The target is a WbuC-family cupin fold metalloprotein from Bacteroidales, or possibly one domain of it. The binding site combines a helical region with a set of loops, and the binder is a 64-residue minibinder with two helices.

Target sequence: MEIDKDLLSHLVDMAKASPRLRHSHDLRTSQADNSQRMLNALLPGADVPIHRHPQSTEMVVVLCGKLVEVIYDDGGREVERISLDPQAGKFGCVVPKGAWHTVEVLEPSVIFEAKDGGYGFDGSEVWSGVRDKTAFSNCLGDLKKNVEYLIGMERQQGAVDVSPEYIARVLNVPVEDVIRVMEEMA

Starting binder sequence: SLEELIEELVEVEKEYKEKNEEFEEYLEESEEKGGPDREEVIRYLKELGKLRKRYRDIMKEIGV

Modelled complex:
Amino acid sequence: MEIDKDLLSHLVDMAKASPRLRHSHDLRTSQADNSQRMLNALLPGADVPIHRHPQSTEMVVVLCGKLVEVIYDDGGREVERISLDPQAGKFGCVVPKGAWHTVEVLEPSVIFEAKDGGYGFDGSEVWSGVRDKTAFSNCLGDLKKNVEYLIGMERQQGAVDVSPEYIARVLNVPVEDVIRVMEEMA
Amino acid sequence: SLEELIEELVEVEKEYKEKNEEFEEYLEESEEKGGPDREEVIRYLKELGKLRKRYRDIMKEIGV
Repeated sequence: MEIDKDLLSHLVDMAKASPRLRHSHDLRTSQADNSQRMLNALLPGADVPIHRHPQSTEMVVVLCGKLVEVIYDDGGREVERISLDPQAGKFGCVVPKGAWHTVEVLEPSVIFEAKDGGYGFDGSEVWSGVRDKTAFSNCLGDLKKNVEYLIGMERQQGAVDVSPEYIARVLNVPVEDVIRVMEEMA
Repeated sequence: SLEELIEELVEVEKEYKEKNEEFEEYLEESEEKGGPDREEVIRYLKELGKLRKRYRDIMKEIGV
């Protein structure tokens, strides 16, 4: 599949139809791909919360449009603004691992984003105004521990072969993530 | 709205923390009584899994 002007125009149209003025397009060829590679179409007025990715840097390349990446410190103060405008030769940036950030969209834009970890399972955090407890980072970090515990318990009960599908059902996670964790245990 | 999604996310985080603490307490108490019951462990893990799914779905809707 080509990434061409027709695709970009289509994604912008999808963003226009969205209540949040944004639309994402997954570029991965398999659900087993433990990464995020996507196009995001964003319009002026798109509501992007301040957020961070503790487990990965994020690479952003702007294919069209104009926007600003805004980076904050842990107190919520702006510490950097990175202008992204391909017509001015400003094509992209790298958001450091764990940096709080958002985007301000100046023109209808499409960006390519890449980072490690499956979407929804990468430990990403949204700024909520309530801080100092990392309870949910333990939730996502608990996945490996829960897989190990469930396997160990079932084997102690006499199970010879504990299937990834069963574990995925109990823990409510993609089977591909369970397989990856099980491979790490071998 | 984005504000509502963030509020729901905070709620899910709180519910997960509370349920996980209950599970850890159950495991601790159960070791004194010959170990945990398999069905109770699976019940706790499924409840935590439902909260994990809610979190994932909210994060997908937020789009980050």

The target's helices present Phe136, Tyr149, Met153 and Val170, along with the acidic Asp142 and Glu154. Its loops contribute Arg20, Pro49 and much of the stretch from Tyr119 to Lys133. All structures and binding changes here are model predictions, not observations. Each mutant is built on and compared with the incumbent, the best design up to that point.

The first mutant, K46M with K60R, ranks level with the starting design. Binder Met46 meets target Val170 as the lysine did, and binder Arg60 takes over the contact with target Tyr119. Position 46 probably needs only a stretch of hydrocarbon, which both lysine and methionine supply. The start remains the incumbent.

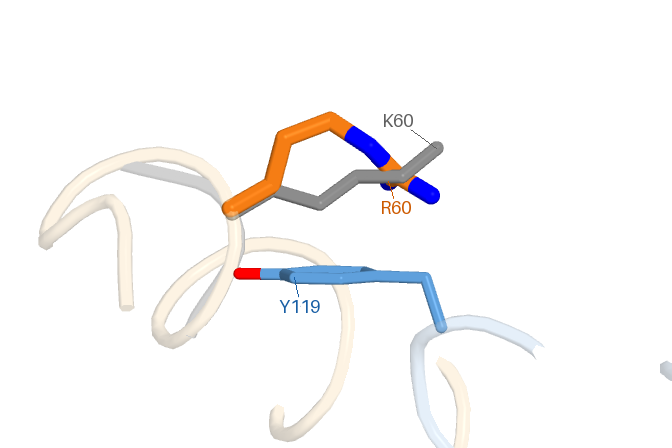
K60R is shown beside target Tyr119, with the old side chain gray, the new one orange and target residues blue. Each close-up shows one of several predicted models, with close polar atoms joined by dashes; the discussion ignores those that don't recur across predictions.

K53E with I62L leaves computed binding about the same. Binder Glu53 adds a hydrogen bond to target Asn172, with no evident net benefit. Leu62, like the isoleucine, rests against target Pro49 and Val126 while its backbone bonds to Arg20 and Arg22. Neither substitution is kept.

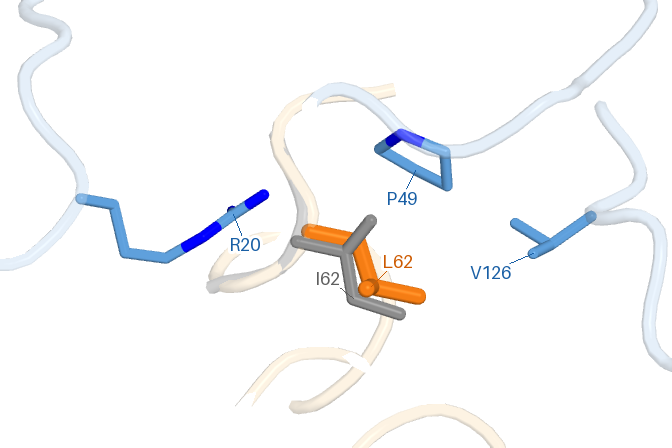
I62L is shown with target Arg20, Pro49 and Val126.

K46L with V64H is disfavored by the calculation. In the incumbent, binder Lys46 touches target Val170, and the terminal Val64 sits against target Pro49 and His51. The mutant cannot be placed reliably, so its contacts are unknown. A larger, polar histidine may fit poorly at the terminus, but the leucine could also be responsible.

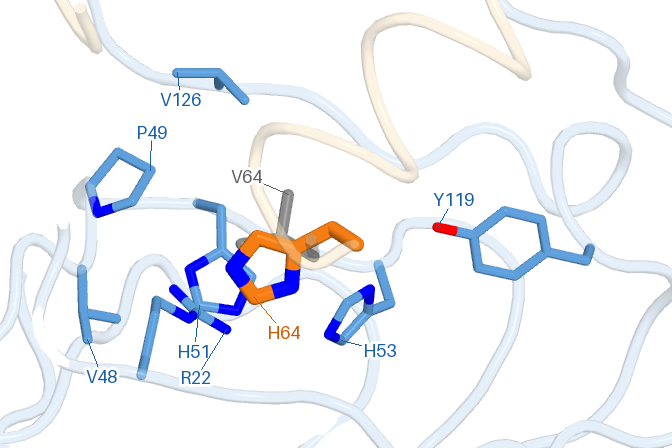
V64H is shown among target residues including Pro49, His51, His53 and Tyr119.

With L27V and Y55H, the ranking holds steady. Binder Val27 makes fuller contact with target Tyr149 than the leucine did, and His55 replaces tyrosine against target Phe136. The smaller ring appears to be tolerated, but the incumbent stays.

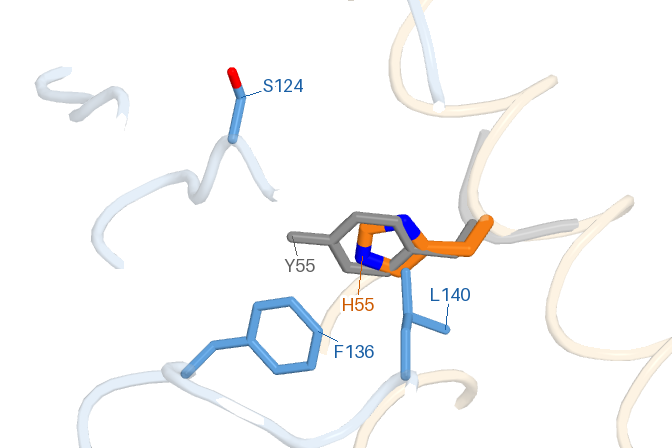
Y55H is shown with target Ser124, Phe136 and Leu140.

V10E with L27K is predicted to boost binding. Both original side chains, on the binder's first helix, only grazed the target. Now Glu10 lies against target Ser128 and Lys27 against target Tyr149, while binder Glu13 gains a salt bridge to target Lys133. Longer side chains with charged tips plausibly suit these edge positions, reaching the target while staying solvated. Their shares of the gain cannot be separated, and both enter the new incumbent.

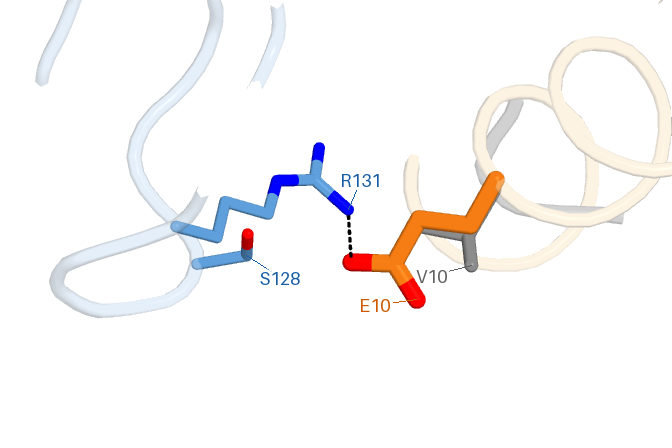
V10E is shown with target Ser128 and Arg131.

Computed binding goes down with E10N and R38K. The shorter Asn10 nearly loses touch with target Ser128. Binder Lys38 keeps the arginine's salt bridge to target Glu154 and its contact with Met153, but lacks its hydrogen bond to Tyr166. Lost reach at either position could explain the decline, which comes despite a new hydrogen bond from binder Tyr16 to target Asp142.

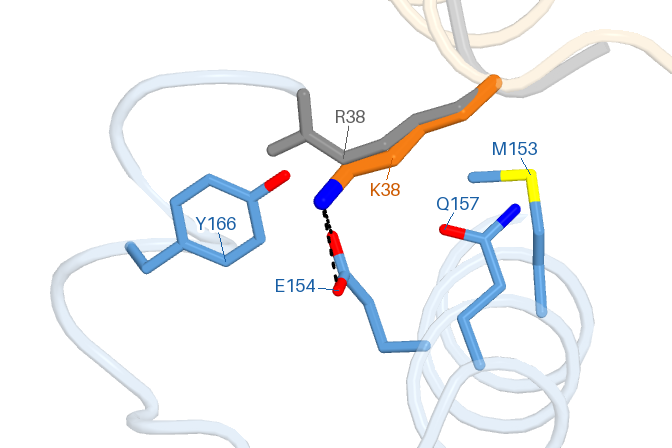
R38K is shown with target Met153, Glu154, Gln157 and Tyr166.

The modelled interface improves with E13I, I42L and Y55H. Binder Ile13 gives up the salt bridge to target Lys133 but offers Phe136 a wholly nonpolar neighbor. Leu42 settles against target Met153 and Val170, where the incumbent's isoleucine made only glancing contacts. His55 slips off target Phe136 in this model and just brushes Cys139 and Leu140. Since Y55H was also in an earlier neutral mutant, better hydrophobic fit at 13 or 42 is the likelier cause. All three are carried forward.

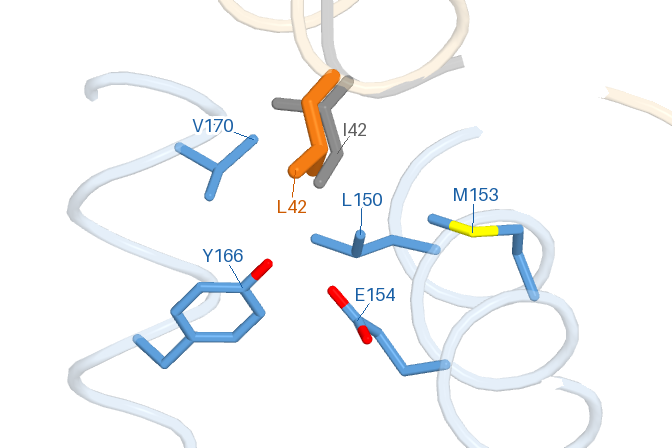
I42L is shown with target Leu150, Met153, Glu154, Tyr166 and Val170.

L42A with E61R ranks far lower, and no dependable binding geometry emerges. Alanine removes most of the binder side chain that spanned target Met153 and Val170. Arg61 puts positive charge at a position whose backbone was bonded to target Arg20. A hydrophobic gap and charge repulsion are both plausible, and this pair cannot distinguish them.

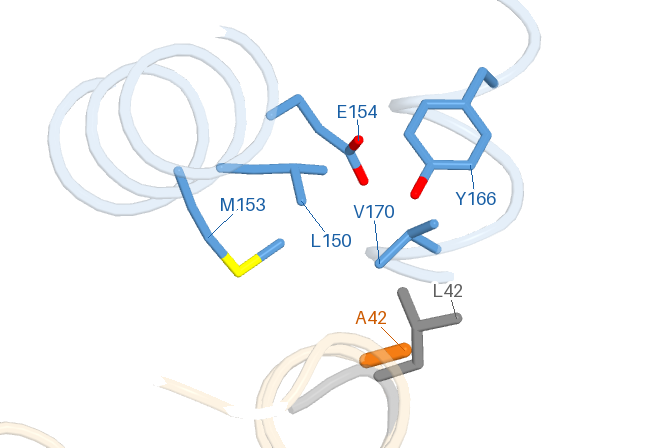
L42A is shown with target Leu150, Met153, Glu154, Tyr166 and Val170.

The calculation favors K14R with K17N. Neither binder lysine had a persistent partner on the target. Arg14 now reaches target Val130, while Asn17 remains unengaged. Nearby, binder Ile13 also meets Val130 and Glu10 hydrogen bonds to the backbone of target Gly129, although binder Leu42 loses Met153. The gain may come from the first helix seating more closely against this loop. The mutant becomes the incumbent.

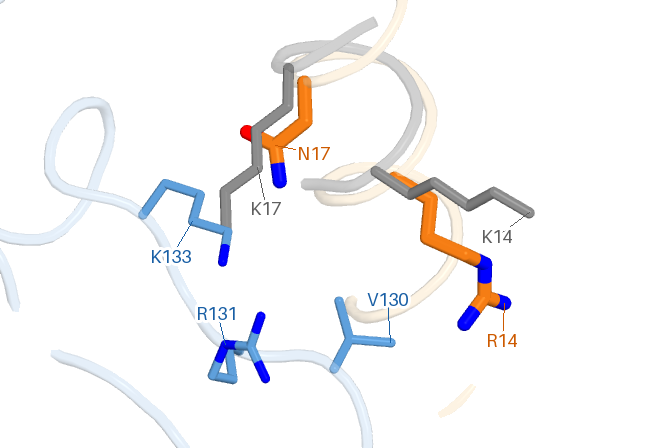
K17N and K14R are shown with target Val130, Arg131 and Lys133.

Y16M, K46R and K60Q together are predicted to diminish binding. Binder Tyr16 lay against target Ala135 and Phe136 and hydrogen bonded to Asp142, whereas methionine, with neither ring nor hydroxyl, meets only Thr134. Arg46 scarcely reaches target Val170, and Gln60 lets go of target Tyr119. Binder His55, which had returned to Phe136 in the incumbent, loses it too. With every edited position giving something up, no single substitution can be blamed.

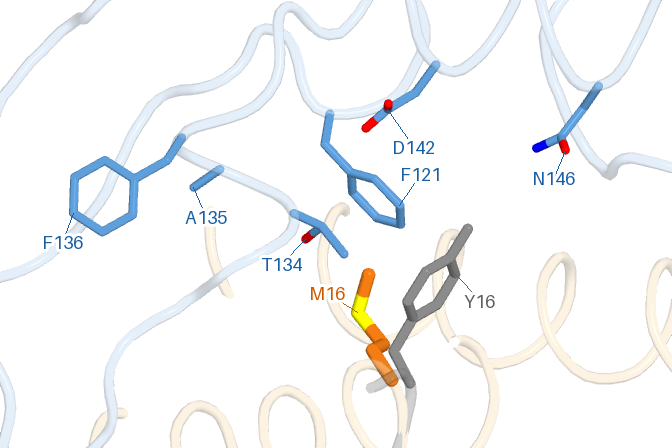
Y16M is shown among target residues including Thr134, Ala135, Phe136 and Asp142.

The modelled interface deteriorates with I13P, R14Q and H55A. Binder Pro13 still touches target Phe136 and adds Ala135, but both it and Gln14 lose Val130. Ala55 no longer reaches Phe136. Binder Glu10 trades its Ser128 contact and Gly129 hydrogen bond for a salt bridge to target Arg131, and Ile6 leaves target Val126. Proline cannot donate a backbone hydrogen bond, so distortion of the first helix could account for this wider rearrangement.

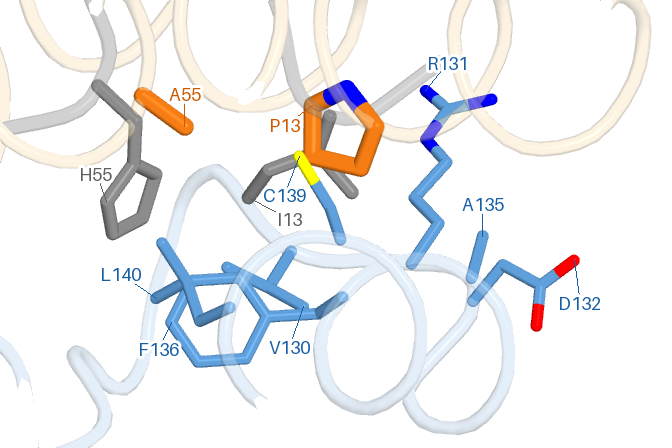
I13P and H55A are shown among target residues including Val130, Ala135, Phe136 and Leu140.

H55M with M59E ranks lower than the incumbent. Binder Met55 contacts target Cys139 instead of Phe136. Glu59 keeps target Ser124 but loses Val126, a nonpolar partner that should suit methionine better than a carboxylate. The first helix also loosens from target Gly129 and Val130. Because the design improved earlier while position 55 was off Phe136, position 59 is the stronger suspect, though it is not tested alone.

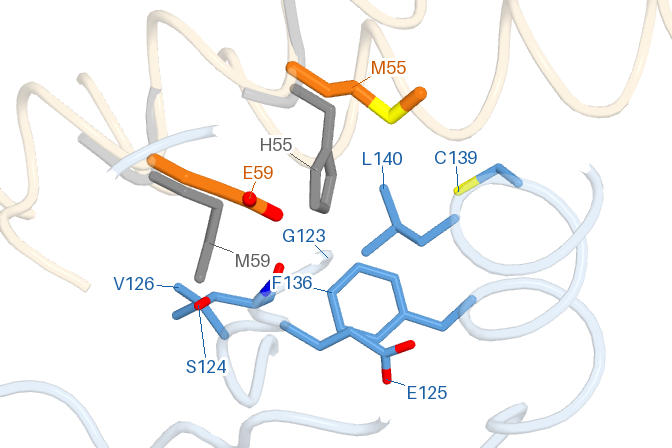
M59E and H55M are shown among target residues including Ser124, Val126, Phe136 and Cys139.

K46M with E61V makes no appreciable difference to predicted binding. Binder Met46 again holds target Val170. Val61 preserves the hydrogen bond to target Arg20, which uses the backbone and so needs no glutamate. Elsewhere, binder Arg56 gains a hydrogen bond to target Asn172, and Arg52 loses its salt bridge to target Asp142. The incumbent is retained.

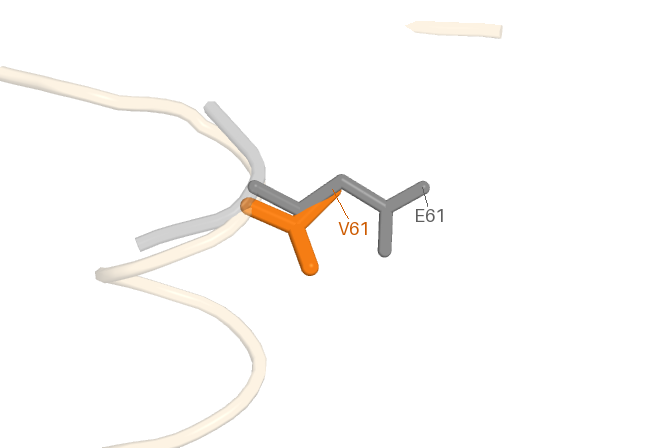
E61V is shown with no target residue near enough to be drawn.

F23N, M59W and I62Y are strongly disfavored by the calculation, which finds no trustworthy arrangement for the complex. Asn23 removes the binder ring that lay against target Tyr149. Trp59 and Tyr62 bring bulky rings to the spot where methionine and isoleucine shared target Val126. Crowding there, the lost aromatic contact, or both may be at fault.

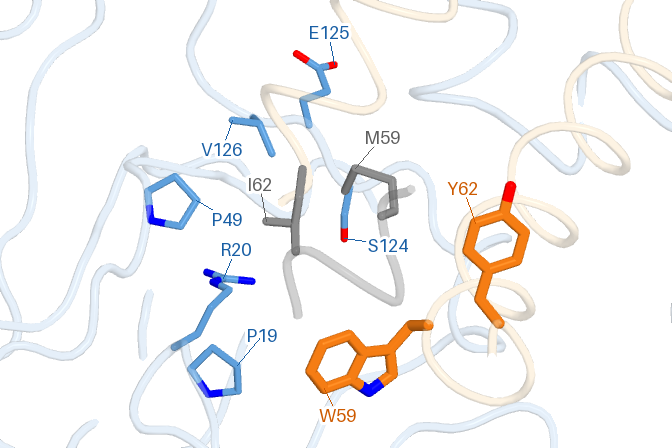
I62Y and M59W are laid onto the earlier design's pose, among target residues including Arg20, Pro49, Ser124 and Val126.

For N17R with R52Y, computed binding goes down. Binder Arg17 only skims target Ala135. Tyr52 keeps target Phe121, adds Leu140, Leu143 and Val173, and hydrogen bonds to Asp177, but it forfeits the arginine's salt bridge to Asp142 and hydrogen bond to the Leu171 backbone. Binder Arg56 pairs with target Asp177 while coming close to the like-charged Arg180. The added contacts apparently do not repay the disturbed polar network. The salt bridge alone is an unlikely explanation, since it also lapsed in the neutral K46M and E61V mutant.

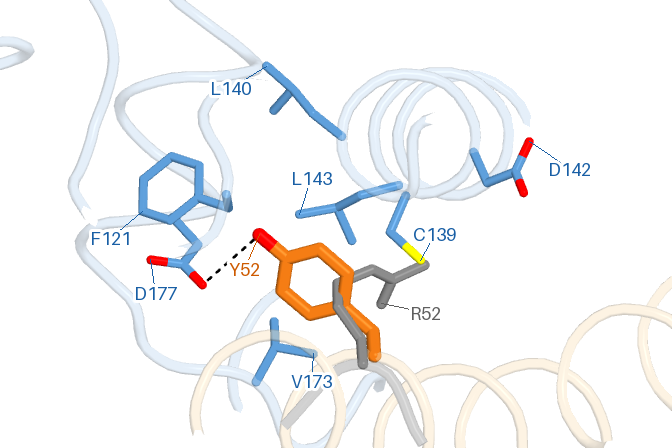
R52Y is shown among target residues including Phe121, Asp142, Leu143, Val173 and Asp177.

V41A with D57E ranks higher and becomes the incumbent. Binder Ala41 still touches target Tyr149 and Met153 despite its smaller size. Around it, binder Pro36 and Leu42 gain contact with Met153, and Leu45 with Tyr149, suggesting that trimming the valine lets the helices approach more closely. Position 57 has no lasting target contact before or after, though glutamate's greater helix propensity could help.

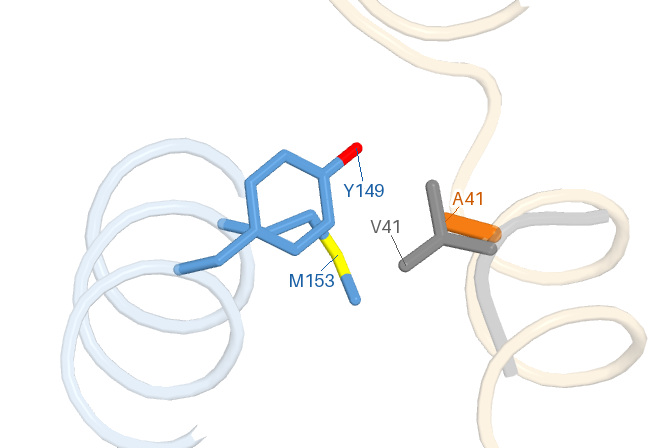
V41A is shown with target Tyr149 and Met153.

This incumbent is the best design overall. It carries V10E, E13I, K14R, K17N, L27K, V41A, I42L, Y55H and D57E, ranks far above the start, and has a confidently predicted interface. In its model, binder Asn17 hydrogen bonds to the backbone of target Asp132, while Arg14 no longer shows its contact with Val130.

Final binder sequence: SLEELIEELEEVIREYNEKNEEFEEYKEESEEKGGPDREEALRYLKELGKLRKRHREIMKEIGV

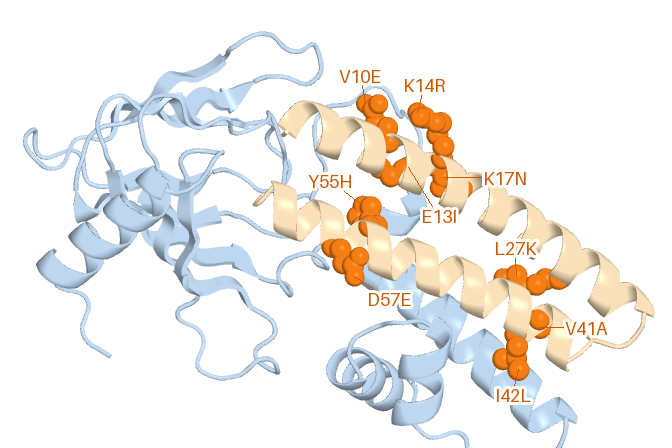
The whole final complex is shown with the target pale blue, the binder pale orange and side chains that differ from the start as orange spheres.

For this target, the predictions favor close nonpolar contact bordered by long polar side chains, although each preference is inferred from combined substitutions. Against the target surface formed by Tyr149, Met153 and Val170, the preferred binder has a small residue at 41, leucines at 42 and 45, and phenylalanine at 23. Around target Val130 and Phe136, it has isoleucine at 13 and tyrosine at 16, whose hydroxyl reaches Asp142. Target Val126 and Pro49 appear to suit moderately sized hydrophobic residues, with methionine at binder position 59 and isoleucine or leucine at 62.

At the borders, the calculation favors binder Glu10 beside the target loop from Ser128 to Val130, Arg38 against Glu154, and Arg52 between Asp142 and the Leu171 backbone. Binder positions 46, 53 and 61 tolerate methionine, glutamate and valine respectively. Changes to avoid, judging from the lower-ranked mutants, are proline in the first helix, loss of the rings at 16 or 23, alanine at 42, tyrosine at 52, an acid at 59, arginine at 61, and bulky rings at 59, 62 or 64.